# Side-chain preferences of a minibinder against an Arcobacteraceae metallohydrolase

The starting design was a 63-residue minibinder, two helices joined by a loop, that lay against strands and loops of a metallohydrolase from Arcobacteraceae. All structures and binding effects described here were inferred by computation, not observed in experiments.

Target sequence, possibly one domain of the enzyme: MSYTKIAFLPVDNGNMTFIKLNDVNETTILYDMYIREKATDPNDKTYDVLQYLKDNLKTDSKGRHFVDVFILSHHDDDHIRGFENYFYTGDIKDISDKCEKIYIKEIWGSSRFFKKANIFHTLQSNAKVFNTEMRRRYELHKKYDAIQEEGNRIIILGKSDDDKTDHVENIVYEIGDSIHFLNNRNLSSKIDINILGPIEQQKDEIDDLYKRKNRGSVILQLNIEQDSYINQILLTGDAGADVLQYMYNIYHLSKFKYDILLAPHHCSKYSMFNKLSDGSCEISENALELLSQAKSGAKIIASCREFGKDTPPHKEAKKEYENIVGESNFFYTLGYKKGSEPIEFELTGFGHKEIVKTTKAKITTASAISVGEARGHG

Starting binder: MDELEALLKEMREIREEADEFFEENIAKGEEPSEEAKETYRQFQERFNKVRDQYRELLIKLNE

Co-folded model of the target and the binder:
Amino acid sequence: MSYTKIAFLPVDNGNMTFIKLNDVNETTILYDMYIREKATDPNDKTYDVLQYLKDNLKTDSKGRHFVDVFILSHHDDDHIRGFENYFYTGDIKDISDKCEKIYIKEIWGSSRFFKKANIFHTLQSNAKVFNTEMRRRYELHKKYDAIQEEGNRIIILGKSDDDKTDHVENIVYEIGDSIHFLNNRNLSSKIDINILGPIEQQKDEIDDLYKRKNRGSVILQLNIEQDSYINQILLTGDAGADVLQYMYNIYHLSKFKYDILLAPHHCSKYSMFNKLSDGSCEISENALELLSQAKSGAKIIASCREFGKDTPPHKEAKKEYENIVGESNFFYTLGYKKGSEPIEFELTGFGHKEIVKTTKAKITTASAISVGEARGHG
Amino acid sequence: MDELEALLKEMREIREEADEFFEENIAKGEEPSEEAKETYRQFQERFNKVRDQYRELLIKLNE
Repeated sequence: MSYTKIAFLPVDNGNMTFIKLNDVNETTILYDMYIREKATDPNDKTYDVLQYLKDNLKTDSKGRHFVDVFILSHHDDDHIRGFENYFYTGDIKDISDKCEKIYIKEIWGSSRFFKKANIFHTLQSNAKVFNTEMRRRYELHKKYDAIQEEGNRIIILGKSDDDKTDHVENIVYEIGDSIHFLNNRNLSSKIDINILGPIEQQKDEIDDLYKRKNRGSVILQLNIEQDSYINQILLTGDAGADVLQYMYNIYHLSKFKYDILLAPHHCSKYSMFNKLSDGSCEISENALELLSQAKSGAKIIASCREFGKDTPPHKEAKKEYENIVGESNFFYTLGYKKGSEPIEFELTGFGHKEIVKTTKAKITTASAISVGEARGHG
Repeated sequence: MDELEALLKEMREIREEADEFFEENIAKGEEPSEEAKETYRQFQERFNKVRDQYRELLIKLNE
């Protein structure tokens, strides 16, 4: 029997998390994406994440690739890069039989994506294209009850402005809600998803663009059942320490238990340290306690590049994560096999198990694809 | 349709109670007690159960 698979793809300081459930339909979930503009260029030596999707996504009766559920954590380009080039937008009725782009049956996005127009003028092109598609699907749901058409579905996460979610209550999930209907199928026997963020917009965000960008991440606890065991995955986007402190204050700590944690914000120290006005850093005890809800044998995965710069990833955060789960249970994507493979796990009835790929002839000829040590723990 | 409307009404009523509880017991500027957090979690569980019923019925009626 095939197990549910989760993969953390090697992108730079972006994020790209792929899940293939072992339900009868092999439901696929993609949390963020990062596809370089030149992904099809044979001279590009980075891992080919577009080919990974094509190898692992289903096709419809006309051979067109699709994702069942796409979830965007927030608008930063490193979480949506390549969307315009490689994903179809528009009514599914208009898709060409020969379409080479990947289409999305159900989009999940933050209610913050409907915020005032002034916010949208600062967005990168990919985020604008994504928001246009979200608005298209949202307007269909405002106009027609119960959209059943795959490719026109949307789920809205988080509390909206006043009247924007009126008449669409069936597609709005607020913080604290859970969901087990994926692509209009009841998957309660396989997965239940706790919605922990985006947090409600706070007063101190009005004049602070940095806080607005970093507090809008879609944050999920996935509870994936196998043989009566619940594999718990915590997906954290770019959550900062202030977001984690807020979540700590409103949720029971059981909502943060994990077998696998995606380290927030590419292993940034500002997800566990508060930056003070004098430039010094002070640990957030509540944020750290939230991040410390590791189950026995838990893994922490940082979607990030090599350490050693003033920007994420930060060695201070790595040290704290290693203290939580042990050095061998902390991984970072460009360190894992020198970024030549995704970090992949099967979700079993006894926890998670690393998937080890068979060596290809090109690799077995001792061809050095990358120079320098980049090490994932495992 | 009356069944869908009843479930929506129940969801709104639970949410209204939860919001009132949140304002009185959670959003007070200091860390809430563990008892308050558990009570809020129970509101969320009640809400989710009713939403499941709503979603199942909605899917059935539109198939």

The second helix supplied most of the interface. Its D52, R55, E56 and I59 gathered around target F181, while R51 formed a salt bridge with target D177. On the first helix, R12 paired with target E169, and R15 with target E174 and D177. Each step mutated the running best, initially this design.

## 1. D52K

D52K reversed the charge of an aspartate that hydrogen-bonded to target H180 and rested against F181. Introducing it into the binder decreased its predicted affinity, and it was dropped. No reliable pose emerged, but lysine was probably a poor substitute for a short hydrogen-bond acceptor.

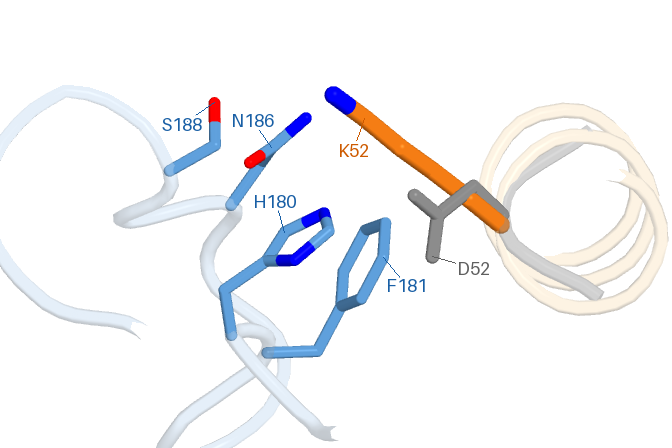
D52K overlaid on the earlier pose near target H180 and F181, with the old side chain gray, the new one orange and target residues blue. Dashes in these pictures mark polar contacts in a single prediction; the description keeps to bonds found in a majority of the models.

## 2. R55E

R55E replaced an arginine that lay against target F181 and hydrogen-bonded to Y173 and the N170 backbone. With it in place, the binder was predicted to underperform the running best. The variant could not be placed with confidence; a carboxylate may be costly to bury beside these aromatic rings.

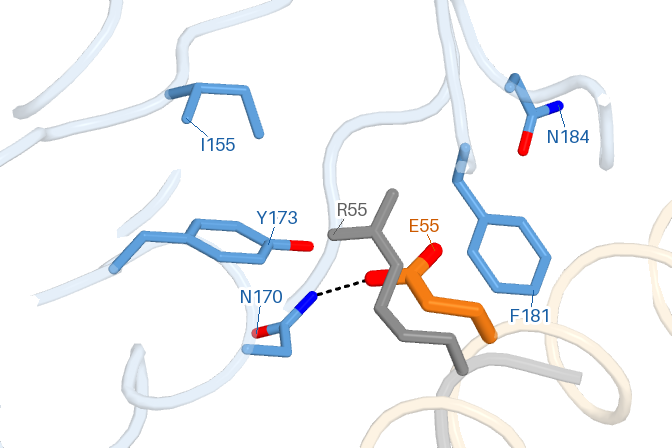
R55E beside target N170, Y173 and F181.

## 3. I26H/R55E/L58I

I26H/R55E/L58I repeated that charge reversal and also altered I26, which had no steady partner, and L58, which touched target A146. The affinity prediction was a decline from the running best. The pose was uncertain, and since R55E was unfavorable alone, little could be learned about its companions.

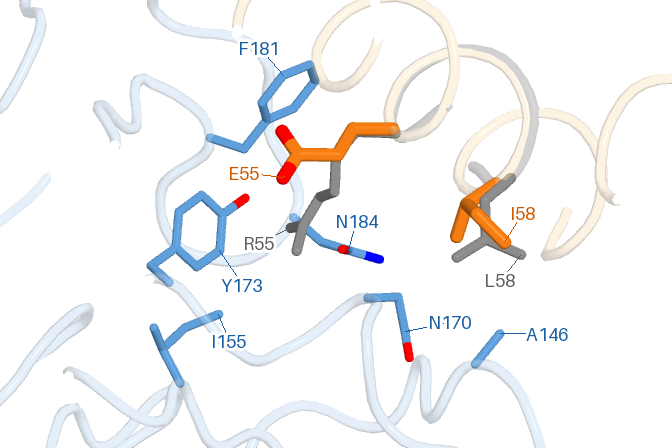
R55E/L58I overlaid on the earlier pose near target A146, Y173 and F181.

## 4. Q44L/Y54E/R55N

Q44L/Y54E/R55N replaced the same arginine along with Q44, which touched target G176, and Y54, which touched target N170. Carrying these mutations, the binder was expected to attach less firmly, and they were discarded. No dependable pose resulted, although smaller polar residues at 54 and 55 plausibly offered less packing surface.

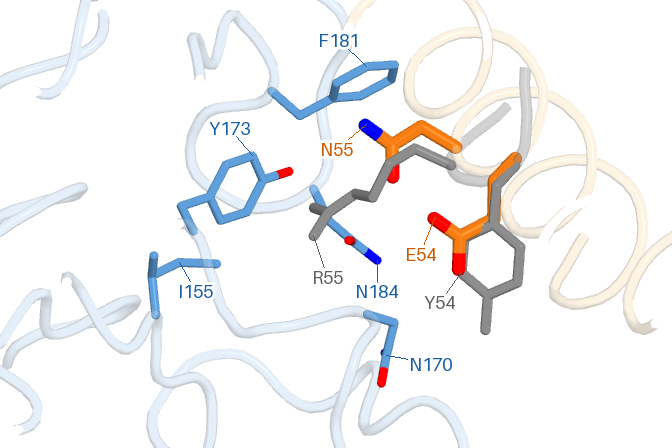
Y54E/R55N overlaid on the earlier pose near target N170, Y173 and F181.

## 5. E31L/E56F/L58Y

Before E31L/E56F/L58Y, E31 grazed target N249, E56 met target F181 and hydrogen-bonded to N186, and L58 leaned on target A146. Introducing the set decreased computed affinity, so the starting design remained the running best. Bulky rings may have crowded this patch, but without a trustworthy pose the cause stayed open.

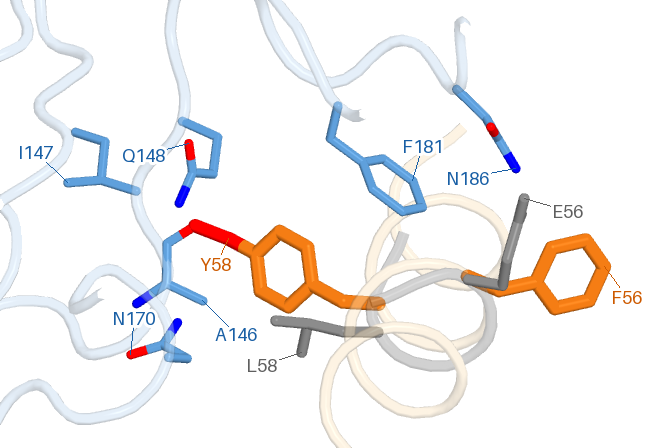
E56F/L58Y beside target A146, F181 and N186.

## 6. Y40W

Y40W enlarged a second-helix tyrosine that made no consistent contact with the target. With it in place, the binder was predicted to outbind the running best by a wide margin, and the mutation was carried forward.

W40 packed against target I175, G176, I250 and Y251. Nearby, binder E34 gained a hydrogen bond to target H252, and K37 settled against target Y251 and H252. The larger indole probably reached a hydrophobic patch that tyrosine could not fill, anchoring this end of the helix.

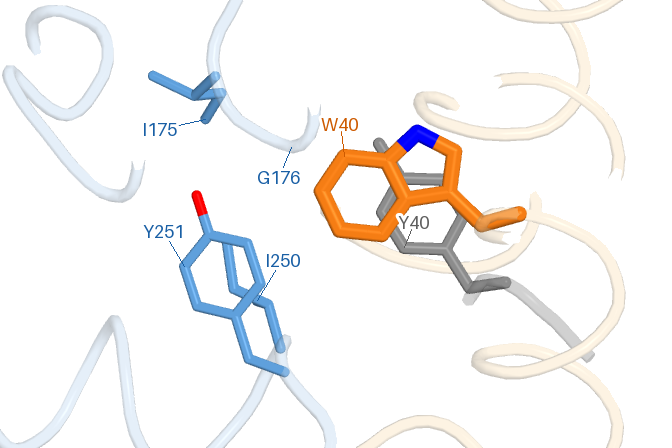
Y40W beside target I175, G176, I250 and Y251.

## 7. F22L/E56K

F22L/E56K changed first-helix F22, which lay against target K159, I175 and E200, and E56, still engaged with target F181 and N186. The affinity prediction was a steep decline from the running best, and neither was kept. No pose was well supported. Loss of the ring's packing, loss of the glutamate's hydrogen bond, or both could have been responsible.

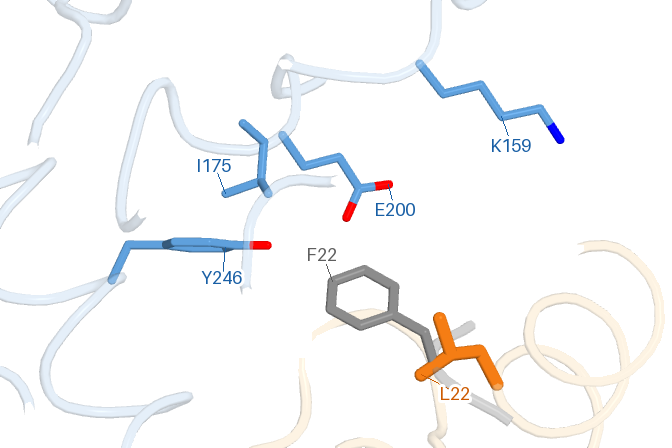
F22L beside target K159, I175 and E200.

## 8. E31P/R55L

E31P/R55L altered loop residue E31, which skimmed target N249, and R55, which now touched target F181 and hydrogen-bonded to N184 and the N170 backbone. Carrying both, the binder was expected to attach more firmly and became the running best.

P31 still only skimmed target N249, L55 retained the contact with target F181, and R12 gained packing against target H167. Leucine may cover the aromatic ring without burying a polar group, unlike glutamate or asparagine. Proline may also have stiffened the loop, so the credit could not be divided.

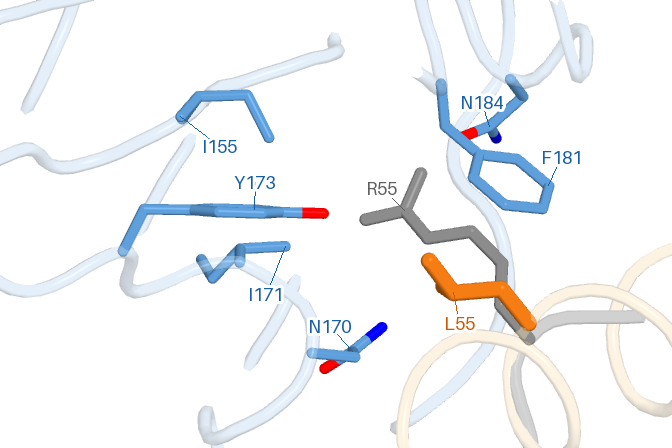
R55L beside target N170, Y173, F181 and N184.

## 9. I59K

I59K put a charge where isoleucine had nestled against target F181 and N184. Introducing it sharply decreased predicted affinity, and it was rejected. The complex had no reliable pose, but the result suggested that this site needs a nonpolar side chain.

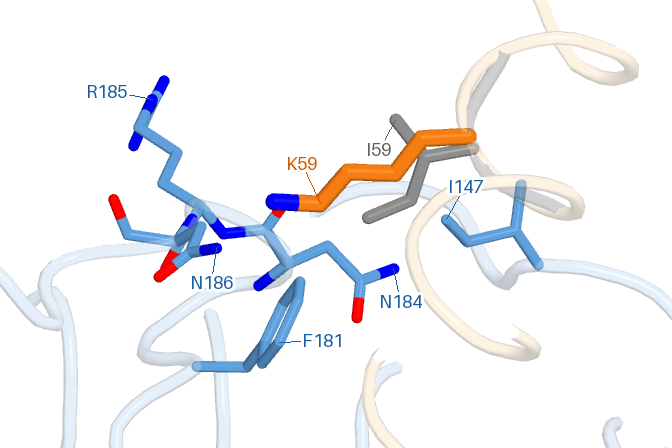
I59K overlaid on the earlier pose near target I147, F181 and N184.

## 10. E38D

E38D shortened a second-helix glutamate that only brushed target H252. With it in place, the modelled binder appeared to match the running best, which was retained. D38 formed a hydrogen bond to that histidine, perhaps gaining little over the bonds both could make with water.

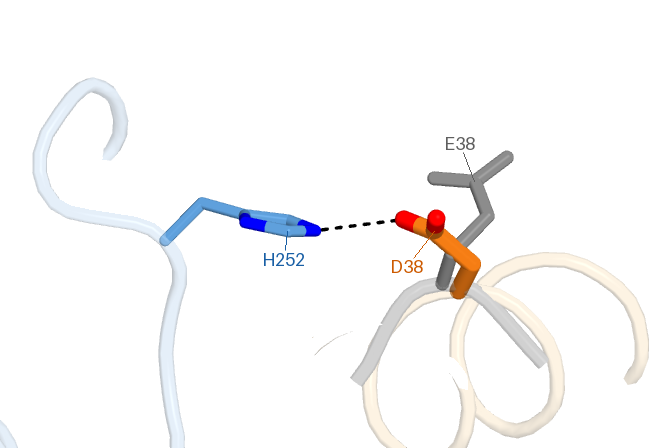
E38D beside target H252.

## 11. E34L/K37R/L55A

Before E34L/K37R/L55A, E34 hydrogen-bonded to target H252 and L55 covered target F181. Binder K37 lay along target I250, Y251 and H252, bonding to the N249 and Y251 backbones. The affinity prediction was a decline, and the running best stood.

L34 had no steady partner, R37 made only glancing contacts, and A55 still touched target F181. Binder R12 also lost target H167, and R51 its bond to the target V172 backbone. Looser contacts near the loop and alanine's smaller surface may both have contributed.

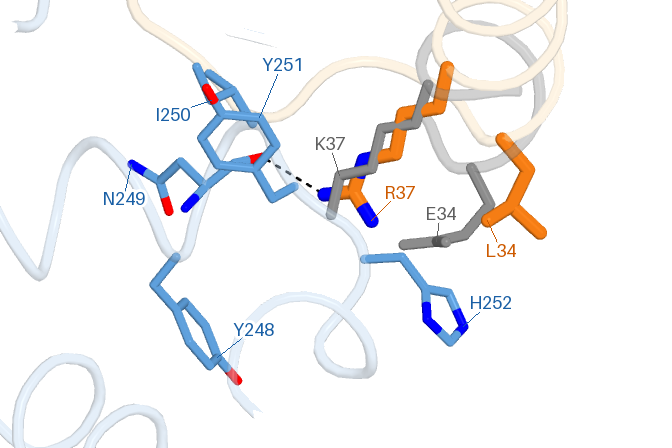
E34L/K37R beside target N249, I250, Y251 and H252.

## 12. D19W/D52Y

D19W/D52Y replaced first-helix D19, which formed salt bridges with target K159 and K164 while close to the like-charged E174, and D52, the partner of target H180 and F181. Carrying the pair, the binder was expected to attach less firmly, and both were dropped.

W19 packed against target K159 and E174 and hydrogen-bonded to the latter. Y52 met target H180 and F181 and bonded to the S178 and H180 backbones. These contacts apparently did not repay the loss of the carboxylates, though neither mutation was tested alone.

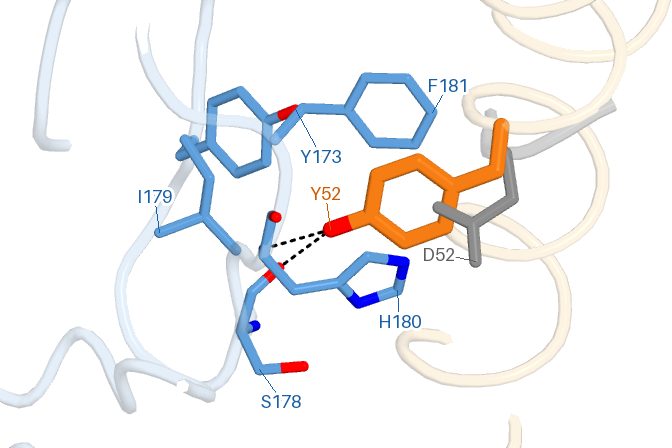
D52Y beside target S178, H180 and F181.

## 13. P32A/E38D/I59L

P32A/E38D/I59L changed loop residue P32, which rested on target N249 and I250, E38, at the edge of target H252, and I59, against target F181 and N184. Introducing the set increased predicted affinity, and all three were carried forward.

A32 made a backbone-to-backbone hydrogen bond with target N249, plausibly using the amide hydrogen that proline lacks. D38 bonded to target H252, and L59 kept the isoleucine's partners. Binder F22 and P31 gained packing on target I250 and Y248 respectively, while R12 lost target H167. Because E38D alone had been neutral, the gain more likely involved the loop bond, leucine's fit, or both.

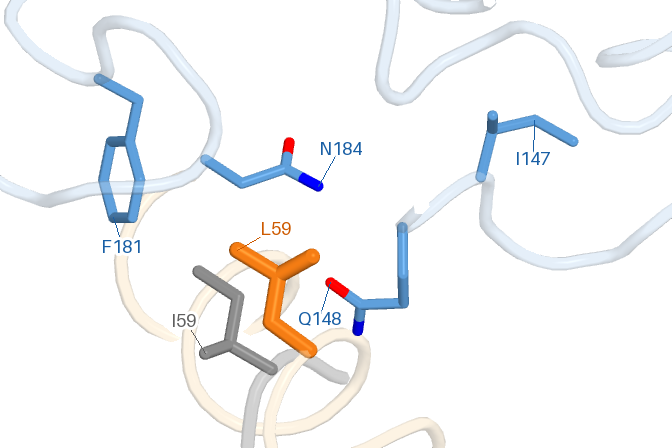
I59L beside target I147, F181 and N184.

## 14. E34D/K37I

E34D/K37I shortened E34, which packed against and hydrogen-bonded to target H252, and replaced K37, which lay along target I250 to H252 and now bonded to the Y248 and Y251 backbones. With both in place, the binder was predicted to match the running best, so they were not adopted. D34 preserved the glutamate's contacts, and I37 kept the packing without the hydrogen bonds, suggesting that lysine's hydrocarbon stem mattered more than its amine.

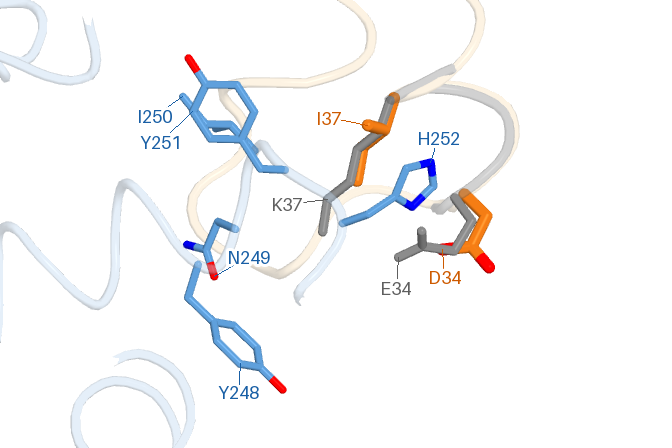
E34D/K37I beside target Y248, I250, Y251 and H252.

## 15. K37I/N48T

K37I/N48T combined the same lysine replacement with a change to second-helix N48, which hydrogen-bonded to target S178. The affinity prediction showed no departure from the running best, which stayed in place. I37 again held its packing, while T48 scarcely reached target S178 and H180. The lost bonds were either dispensable or offset by new contacts, from R51 to the target E169 backbone and from D52 to target F181.

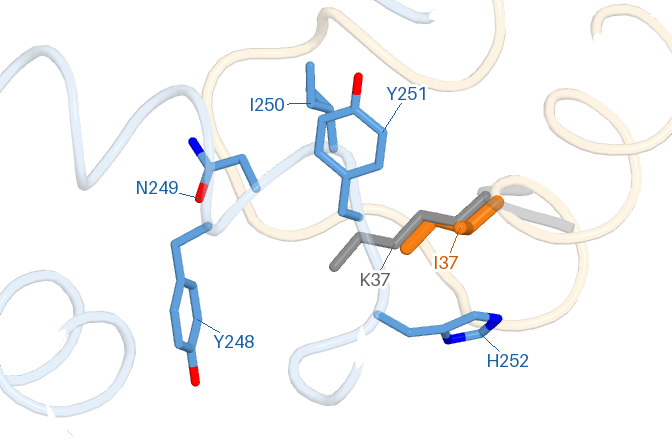
K37I beside target I250, Y251 and H252.

## The final design and what the target favors

The best design came from step 13. It carried E31P/P32A/E38D/Y40W/R55L/I59L, had a confidently modelled interface, and was predicted to bind far better than the start.

Final binder: MDELEALLKEMREIREEADEFFEENIAKGEPASEEAKDTWRQFQERFNKVRDQYLELLLKLNE

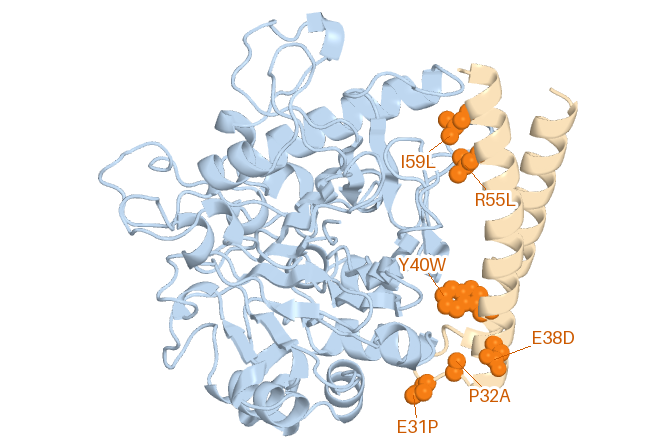
The final complex, with the target pale blue, the binder pale orange and side chains that differ from the start as orange spheres.

The predictions favored a binder anchored on two hydrophobic patches. At target G176, I250 and Y251, tryptophan at binder position 40 gave the clearest gain, while position 37 accepted lysine or isoleucine as a packing residue. At target F181, they favored leucines at binder positions 55 and 59. Those leucines arrived together with the P31 and A32 loop beside target N249, so their separate contributions remained unresolved.

Around these anchors, the favored design kept F22 for packing, R12, R15 and R51 facing target acids, D19 facing target K159, and D52 and E56 as partners for target H180 and N186. The predictions argued against lysine at 52 or 59 and glutamate at 55 and, less certainly, against shrinking 22 or 55 or placing aromatic rings at 19, 52, 56 or 58. Adding or removing peripheral hydrogen bonds made little computed difference.